User: Which surface does this nanobody cover on the delta subunit of 2-oxoisovalerate ferredoxin oxidoreductase from Euryarchaeota?

Target: MADVSYPIIHKEECKGCGRCVLGCSQNVIKIGSELNKAGYRYAYYSGEGCSGCRDCFLTCPEPLALEVYVYTKKEEDND

Starting nanobody: QVQLVESGGGSVQAGGSLRLSCAASGTTSDIQVVGWFRQAPGKEREGVAALLIDYDATYYADSVKGRFTVSLDNAKNTVYLQMNSLKPEDTALYYCAAQLRSRYLSLREYGMDYWGQGTQVTVSA

A model of the two together, with the target as the first chain:
């Protein structure tokens, strides 16, 4: 379990496909109602509850739309 | 403590093929992502393809899907970019980059920890 984790969603790269919403077991990613510059609805993170599993990243078809931050103090100290 | 050396660039006519190589040395077991980037004159560097080693997953920019394939040869610590059906707009300096396992998982260039010096690809009409 990560001490700190969150997805980073780049709204202008997201095309609103919803794979990350379905892929998030913690249900902390939603599709909003606003449109980005390309005219797509885009995903956003609720702000808390991410487990650090990275499934949203792995399922996203847009290479630049998602990143994941995961910090685990014990692993960081071992590096 | 990773070194990356690209090779395989050159000039080809449109429709041709090239295979780029990215040979990695040093502490390569810590690498989680190998990415290929390119920069055309007067343009920003852009991501072309990436391989996520731990997940055996590949990613491609829309402009190269179906034409480019990234692969890994573990025995040689070498990642390849096979480029087929090349177009003049593929002309660029091509870089490989590596991301170590860390707090970030990202395909963006700022997530890459090590870079090669680049190899030129020129596609004539």
């Amino acid at each position: 379990m990560a001490d700190v984790s969150y997805p980073i969603i780049h709204k202008e790269e997201c095309k609103g496909c919803g794979r990350c919403v379905l892929g998030c077991s913690q249900n902390v990613i939603k599709i909003g109602s606003e449109l980005n510059k390309a005219g797509y609805r885009y995903a956003y993170y609720s702000g808390e509850g991410c487990s650090g599993c990275r499934d949203c990243f792995l399922t996203c078809p847009e290479p630049l739309a998602l990143e994941v931050y995961v910090y685990t103090k014990k692993e960081e100290d071992n590096d | 403590q990773v070194q990356l050396v690209e090779s395989g660039g050159g000039s080809v006519q449109a429709g041709g093929s090239l295979r780029l190589s990215c040979a990695a040395s040093g502490t390569t077991s810590d690498i989680q992502v190998v990415g290929w980037f390119r920069q055309a004159p007067g343009k920003e560097r852009e991501g072309v393809a990436a391989l996520l080693i731990d997940y055996d997953a590949t990613y491609y920019a829309d402009s190269v899907k179906g034409r480019f394939t990234v692969s890994l040869d573990n025995a040689k610590n070498t990642v390849y970019l096979q480029m087929n059906s090349l177009k003049p707009e593929d002309t660029a300096l091509y870089y490989c980059a590596a991301q170590l396992r860390s707090r970030y998982l990202s395909l963006r260039e700022y997530g890459m920890d090590y870079w090669g010096q680049g190899t030129q690809v020129t596609v004539s009409a």

Expert: It covers the target's E67–Y71 strand, paired with the binder's CDR3 backbone, and a hydrophobic patch around target F57, L58 and P63. Numbering is sequential along each chain, not an antibody scheme. All structures and binding changes here are computed, not measured.

User: Binder Y104 touches target I8 and Y69, L105 touches R54, F57 and V68, L107 touches F57 and P63, and Y110 hydrogen-bonds to H10 and E67. Explain what Y104D, L105Y, L107F and Y110W do together.

Expert: They greatly impair predicted binding, leaving no reliable pose. Disturbing four interface side chains probably spoils CDR3's fit.

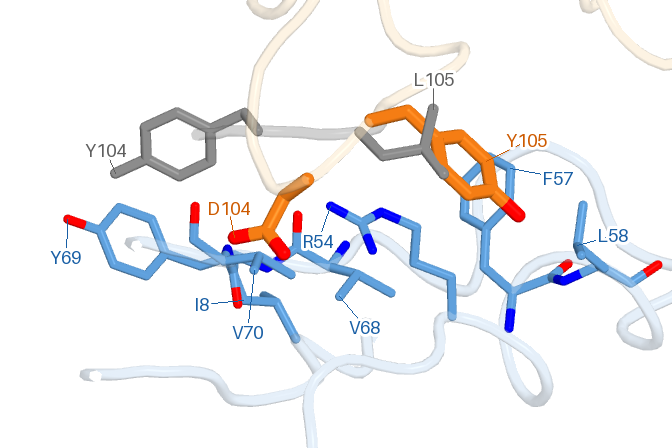
L105Y and Y104D overlaid on the earlier pose near target F57 and Y69, with old side chains gray, new ones orange and target residues blue. Each close-up shows one of several predicted models, with close polar atoms joined by dashes; the text counts only contacts that most of the models share.

User: Binder Y55 rests on target L58, while R103 contacts Y69, V70 and Y71 and salt-bridges E76. Characterise Y55L, R103K and Y110H.

Expert: Severely impaired binding is predicted, with no dependable placement. The shorter histidine may miss target E67.

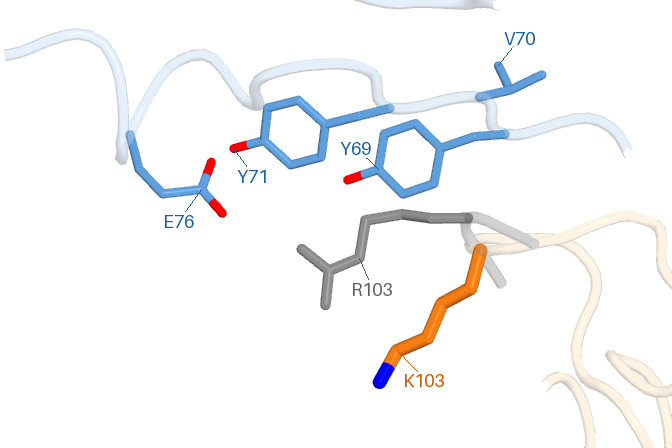
R103K beside target Y69, Y71 and E76.

User: Binder S102 grazes target V70. Do Y55I, S102P, L105I and Y110R tend to improve or spoil binding?

Expert: They spoil predicted binding badly, and the pose is uncertain. Proline and branched isoleucine could distort CDR3's backbone pairing.

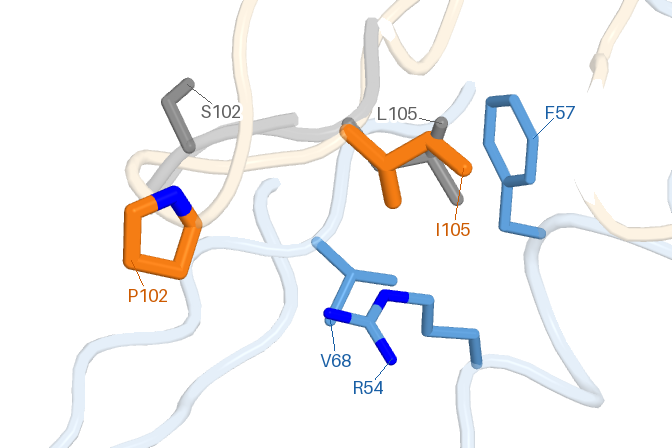
L105I and S102P with target R54, F57 and V68.

User: Binder V33 and G111 lack steady target contacts. Claim: the V33L, R103P, Y104V, G111A variant and the running best bind about equally. True or false?

Expert: False; it is predicted to bind better and is carried forward. Binder P103 keeps the backbone hydrogen bond to target V70, and V104 still touches Y69, although the E76 and I8 contacts go. Proline may stiffen the loop usefully, but no substitution is isolated.

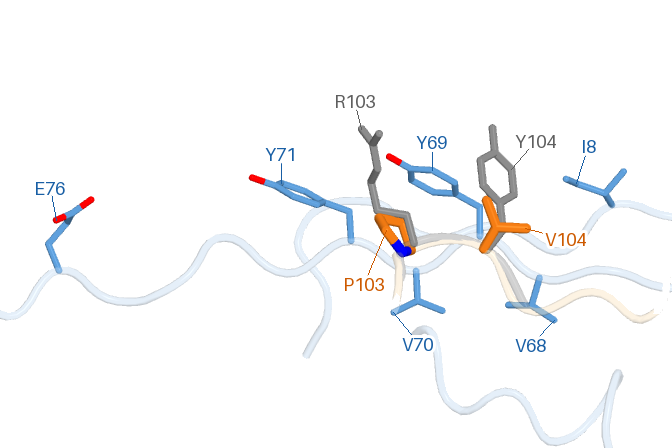
R103P and Y104V along target Y69, V70 and Y71.

User: Binder S102 and D113 have no stable partners here. Does S102R with D113N outperform the running best?

Expert: Yes, in the prediction, and both are kept. Binder R102 hydrogen-bonds to target T72, while D62 loses its salt bridge to K15 and its proximity to like-charged E62. The new bond or the altered charge may help.

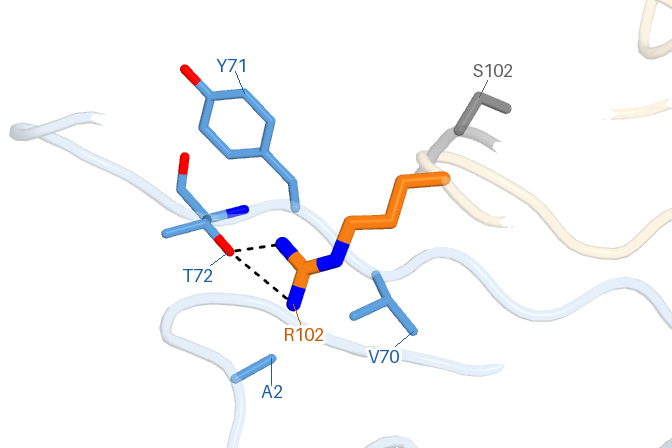
S102R near target Y71 and T72.

User: Binder D54 has no steady contact; R102, P103 and V104 meet target T72, V70 and Y69. Do D54R, R102S, P103R and V104Y leave binding unchanged?

Expert: No, predicted binding goes down. Packing against target I8 and Y71 returns, but the T72 bond disappears. The extra contacts may not offset a looser loop.

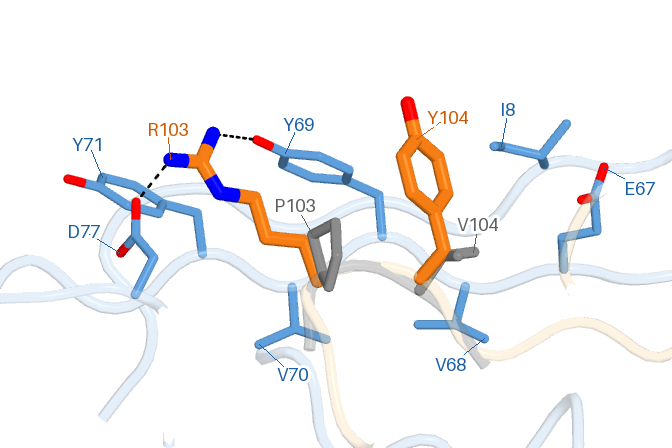
P103R and V104Y with target I8, Y69 and Y71.

User: Binder S106 hydrogen-bonds to target E67, between two leucines touching F57. Explain the effect of L105N, S106G and L107I.

Expert: Modelled binding falls sharply, without a credible pose. Asparagine sacrifices hydrophobic surface and glycine removes a hydroxyl, either plausibly costly.

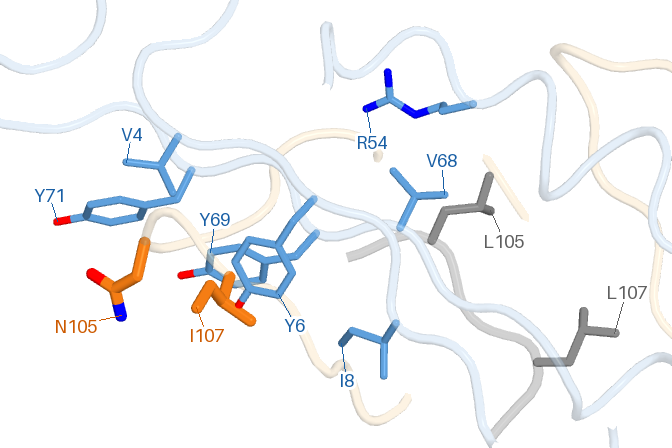
L105N and L107I overlaid on the earlier pose, with target R54, V68 and Y69.

User: Binder Q32 brushes target R54, R102 bonds to T72, and L107 covers F57 and P63. Characterise Q32A, R102N and L107A.

Expert: Much weaker binding is expected, and placement is unresolved. Alanine probably leaves the hydrophobic patch underfilled.

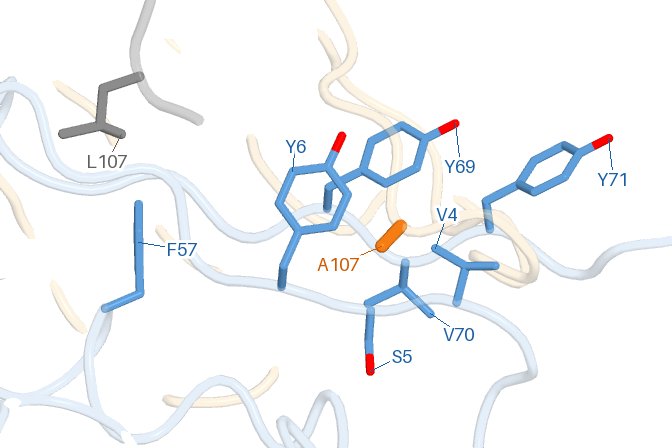
L107A overlaid on the earlier pose, with target F57 and Y69.

User: Binder Y59 lies against target F57, and S106 against E67. Does Y59H with S106I help or hurt?

Expert: It hurts predicted binding greatly, yielding no trustworthy pose. Isoleucine cannot replace serine's hydrogen bond, and histidine may pack less well.

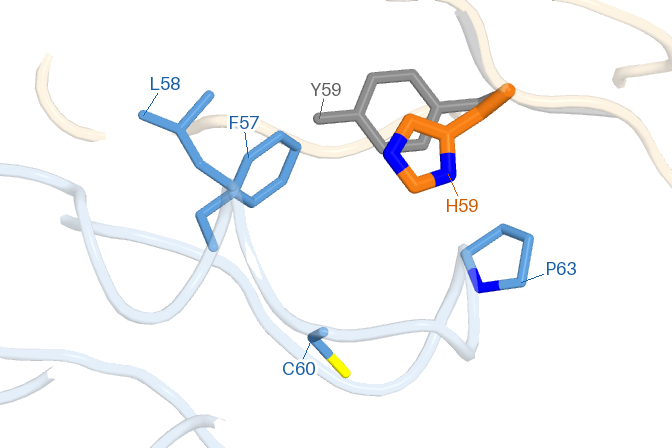
Y59H overlaid on the earlier pose near target F57, L58 and P63.

User: Binder L52 skims target F57 and L58, while R108 touches H10 and bonds to L64's backbone. True or false: L52I, R102G, P103R and R108G match the running best.

Expert: False; computed binding is far worse, with no settled pose. Two glycines remove arginine contacts and probably slacken CDR3.

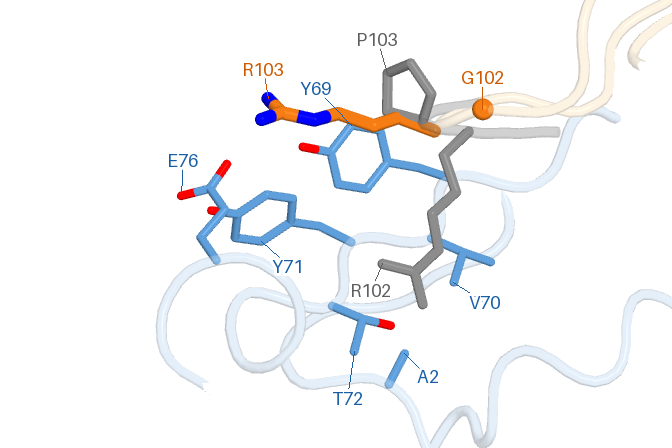
P103R and R102G beside target V70, Y71 and T72.

User: Binder Y55, R102 and S106 meet target L58, T72 and E67. Does the Y55H, R102E, S106R variant outperform the running best?

Expert: No, it is predicted to underperform badly and has no reliable placement. Arginine could complement target E67's charge, but may not fit serine's space.

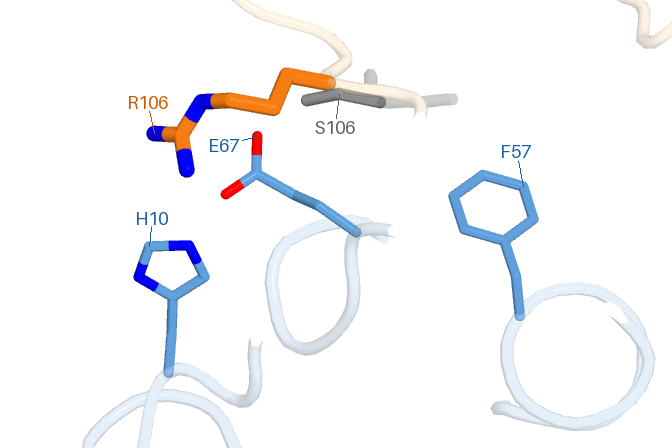
S106R overlaid on the earlier pose near target H10, F57 and E67.

User: Binder R101 just reaches target R54, while L105 sits against R54 and F57. Does R101S with L105F leave binding unchanged?

Expert: No, predicted binding drops steeply. The ring may fit poorly, or R101 may support the loop; without a dependable pose, contacts cannot decide.

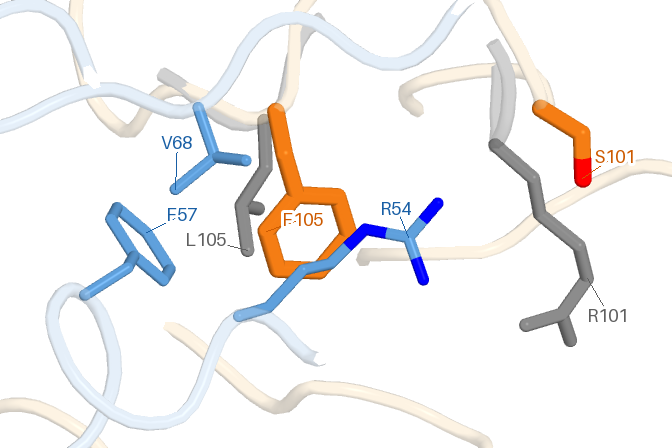
L105F and R101S with target R54, F57 and V68.

User: Binder Y55, Y59, V104 and Y110 touch target L58, F57, Y69 and E67, respectively. Explain what Y55D, Y59V, V104Y and Y110L do.

Expert: They strongly impair modelled binding. Binder D55 gains a salt bridge to target R54, V59 touches F57 and L58, and Y104 reaches I8. However, L110 loses E67 and R102 loses T72. Those losses, with reduced aromatic packing, probably outweigh the gains.

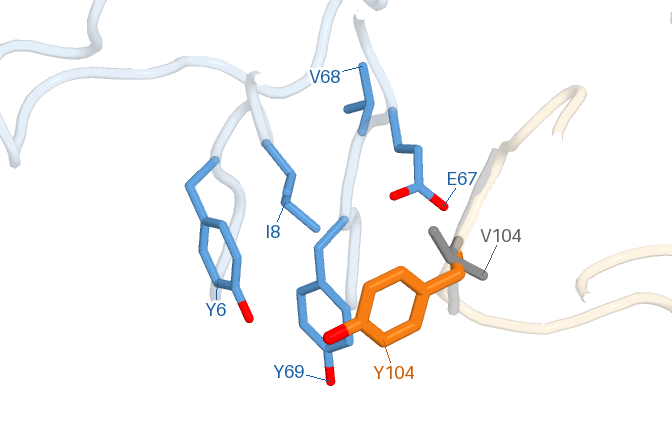
V104Y near target I8 and Y69.

User: Binder Y55 contacts target L58, R102 contacts T72, and R108 contacts H10 and L64. Characterise Y55E, R102S and R108E.

Expert: Predicted binding is heavily impaired, and no clear pose emerges. Target E13 and E67 may repel the binder's new E108.

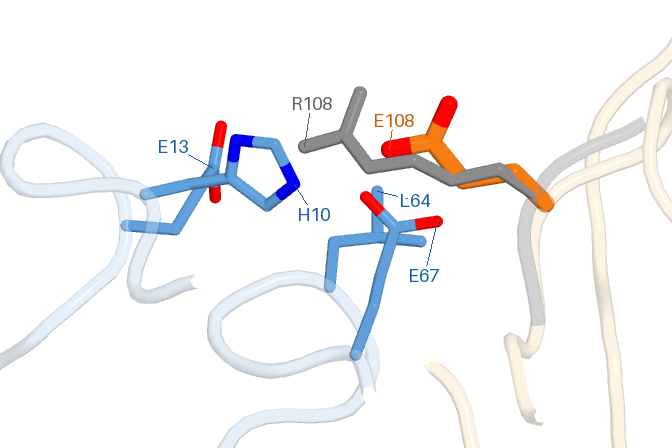
R108E among target H10, E13, L64 and E67.

User: Binder R102 and P103 hydrogen-bond to target T72 and V70. Do R102S and P103R, without other substitutions, improve or spoil binding?

Expert: They spoil it in the prediction. Binder R103 keeps the V70 bond and lies against target Y69 and Y71, but S102 loses T72. This pair suffices for a decline, perhaps through lost rigidity or that missing bond.

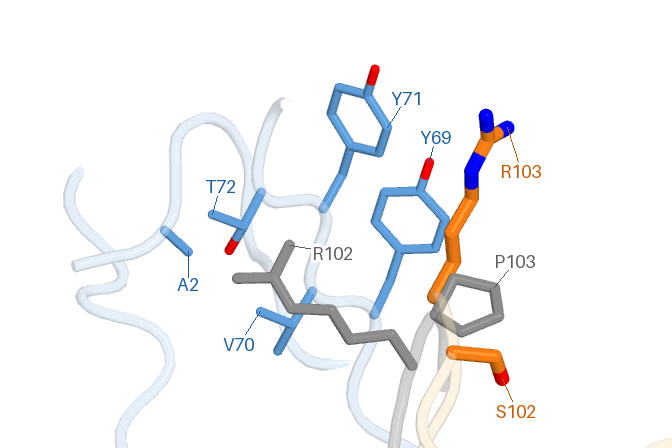
P103R and R102S along target Y69 through T72.

User: Binder L52 lightly contacts target F57 and L58, while P103 and L105 pair with V70 and V68. Claim: L52M, P103W and L105W make little difference. True?

Expert: False; the variant is predicted to bind worse. Both backbone bonds survive, and binder M52 and W105 contact target F57, but Y59's packing there and R102's T72 bond go. Tryptophan is accommodated at 105, so size alone cannot explain that position's preferences.

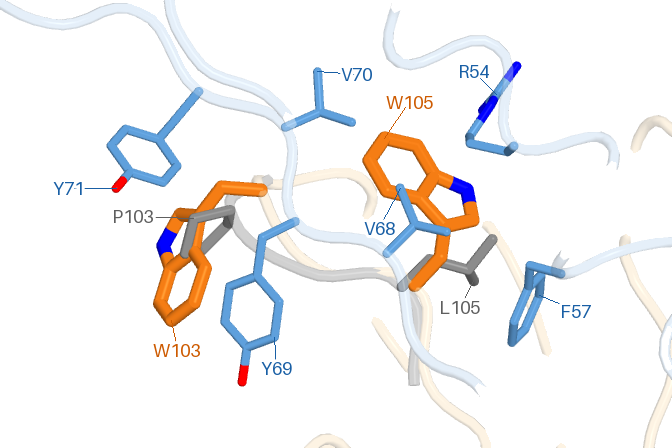
L105W and P103W with target R54, F57 and Y71.

User: Binder R102, L105, R108 and Y110 engage target T72, F57, L64 and E67. Does the R102K, L105S, R108Y, Y110I variant beat the running best?

Expert: No, its computed binding is far poorer and its pose uncertain. It probably gives up both hydrophobic packing and polar anchors.

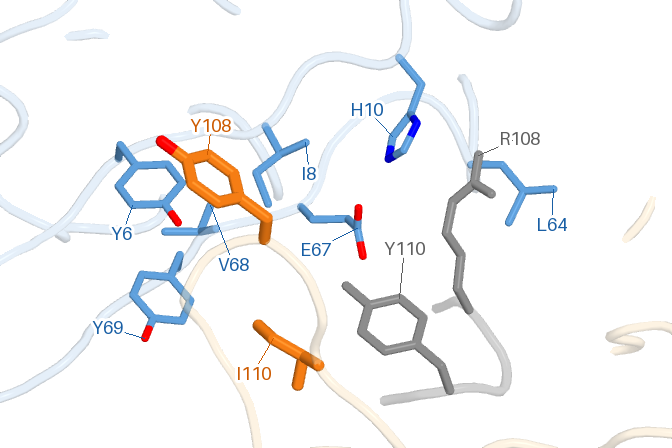
R108Y and Y110I overlaid on the earlier pose near target H10, L64 and E67.

User: Binder Y55 leans on target L58, and L105 on R54 and F57. Does Y55F with L105N leave binding unchanged?

Expert: No, expected binding plunges, with no convincing pose. Phenylalanine preserves the ring, so polar asparagine beside target F57 is the likelier cause.

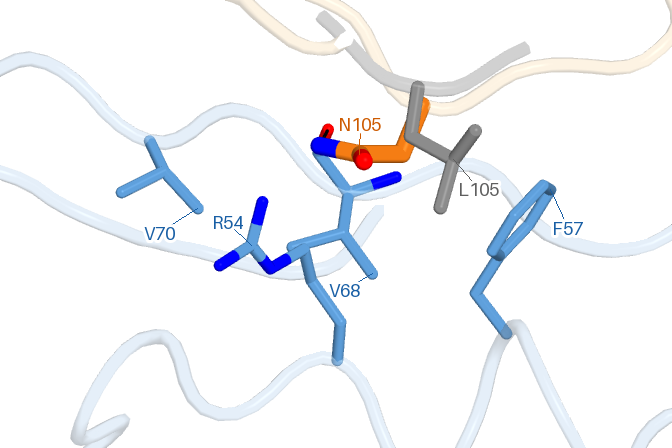
L105N near target R54, F57 and V68.

User: Binder V34 and I53 make no lasting target contact, while R102 bonds to target T72. Explain what V34Y, I53P and R102Q do.

Expert: They enhance predicted binding and are kept. None of the new residues steadily touches the target, so the T72 bond is dispensable. Binder Y59 gains hydrogen bonds to the backbone of target F57 and L58, suggesting an indirect adjustment of CDR2.

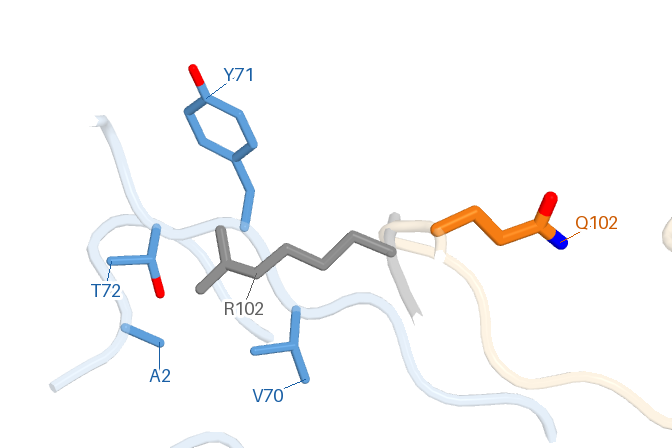
R102Q beside target V70, Y71 and T72.

User: Which design is best overall?

Expert: The one from that trial, predicted to bind far better than the start. It carries V33L, V34Y, I53P, S102Q, R103P, Y104V, G111A and D113N.

Final nanobody: QVQLVESGGGSVQAGGSLRLSCAASGTTSDIQLYGWFRQAPGKEREGVAALLPDYDATYYADSVKGRFTVSLDNAKNTVYLQMNSLKPEDTALYYCAAQLRQPVLSLREYAMNYWGQGTQVTVSA

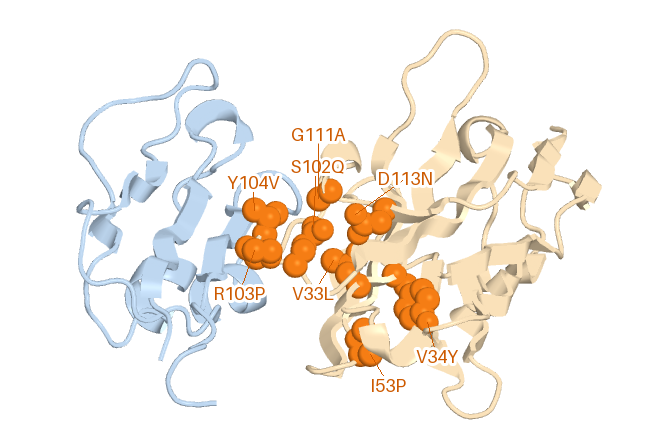
The final complex, with the target pale blue, the binder pale orange and side chains differing from the start as orange spheres.

User: What does this target want from a binder?

Expert: The predictions favor CDR3 backbone pairing from binder 103 and 105 to target V70 and V68, with proline at 103. They favor leucines at 105 and 107 against target F57, with binder L52, Y55 and Y59 completing the cover of F57 and L58. On the polar side, binder S106 and Y110 offer hydroxyls to target E67, and R108 reaches H10 and the L64 backbone.

Substitutions always come in groups here, so individual preferences are inferences. The predictions discourage polar residues at binder 105, alanine at 107, glycine or bulk at 106, an acid at 108 and replacing Y110. The modelled gains all preserve that core while changing its margins and supporting residues.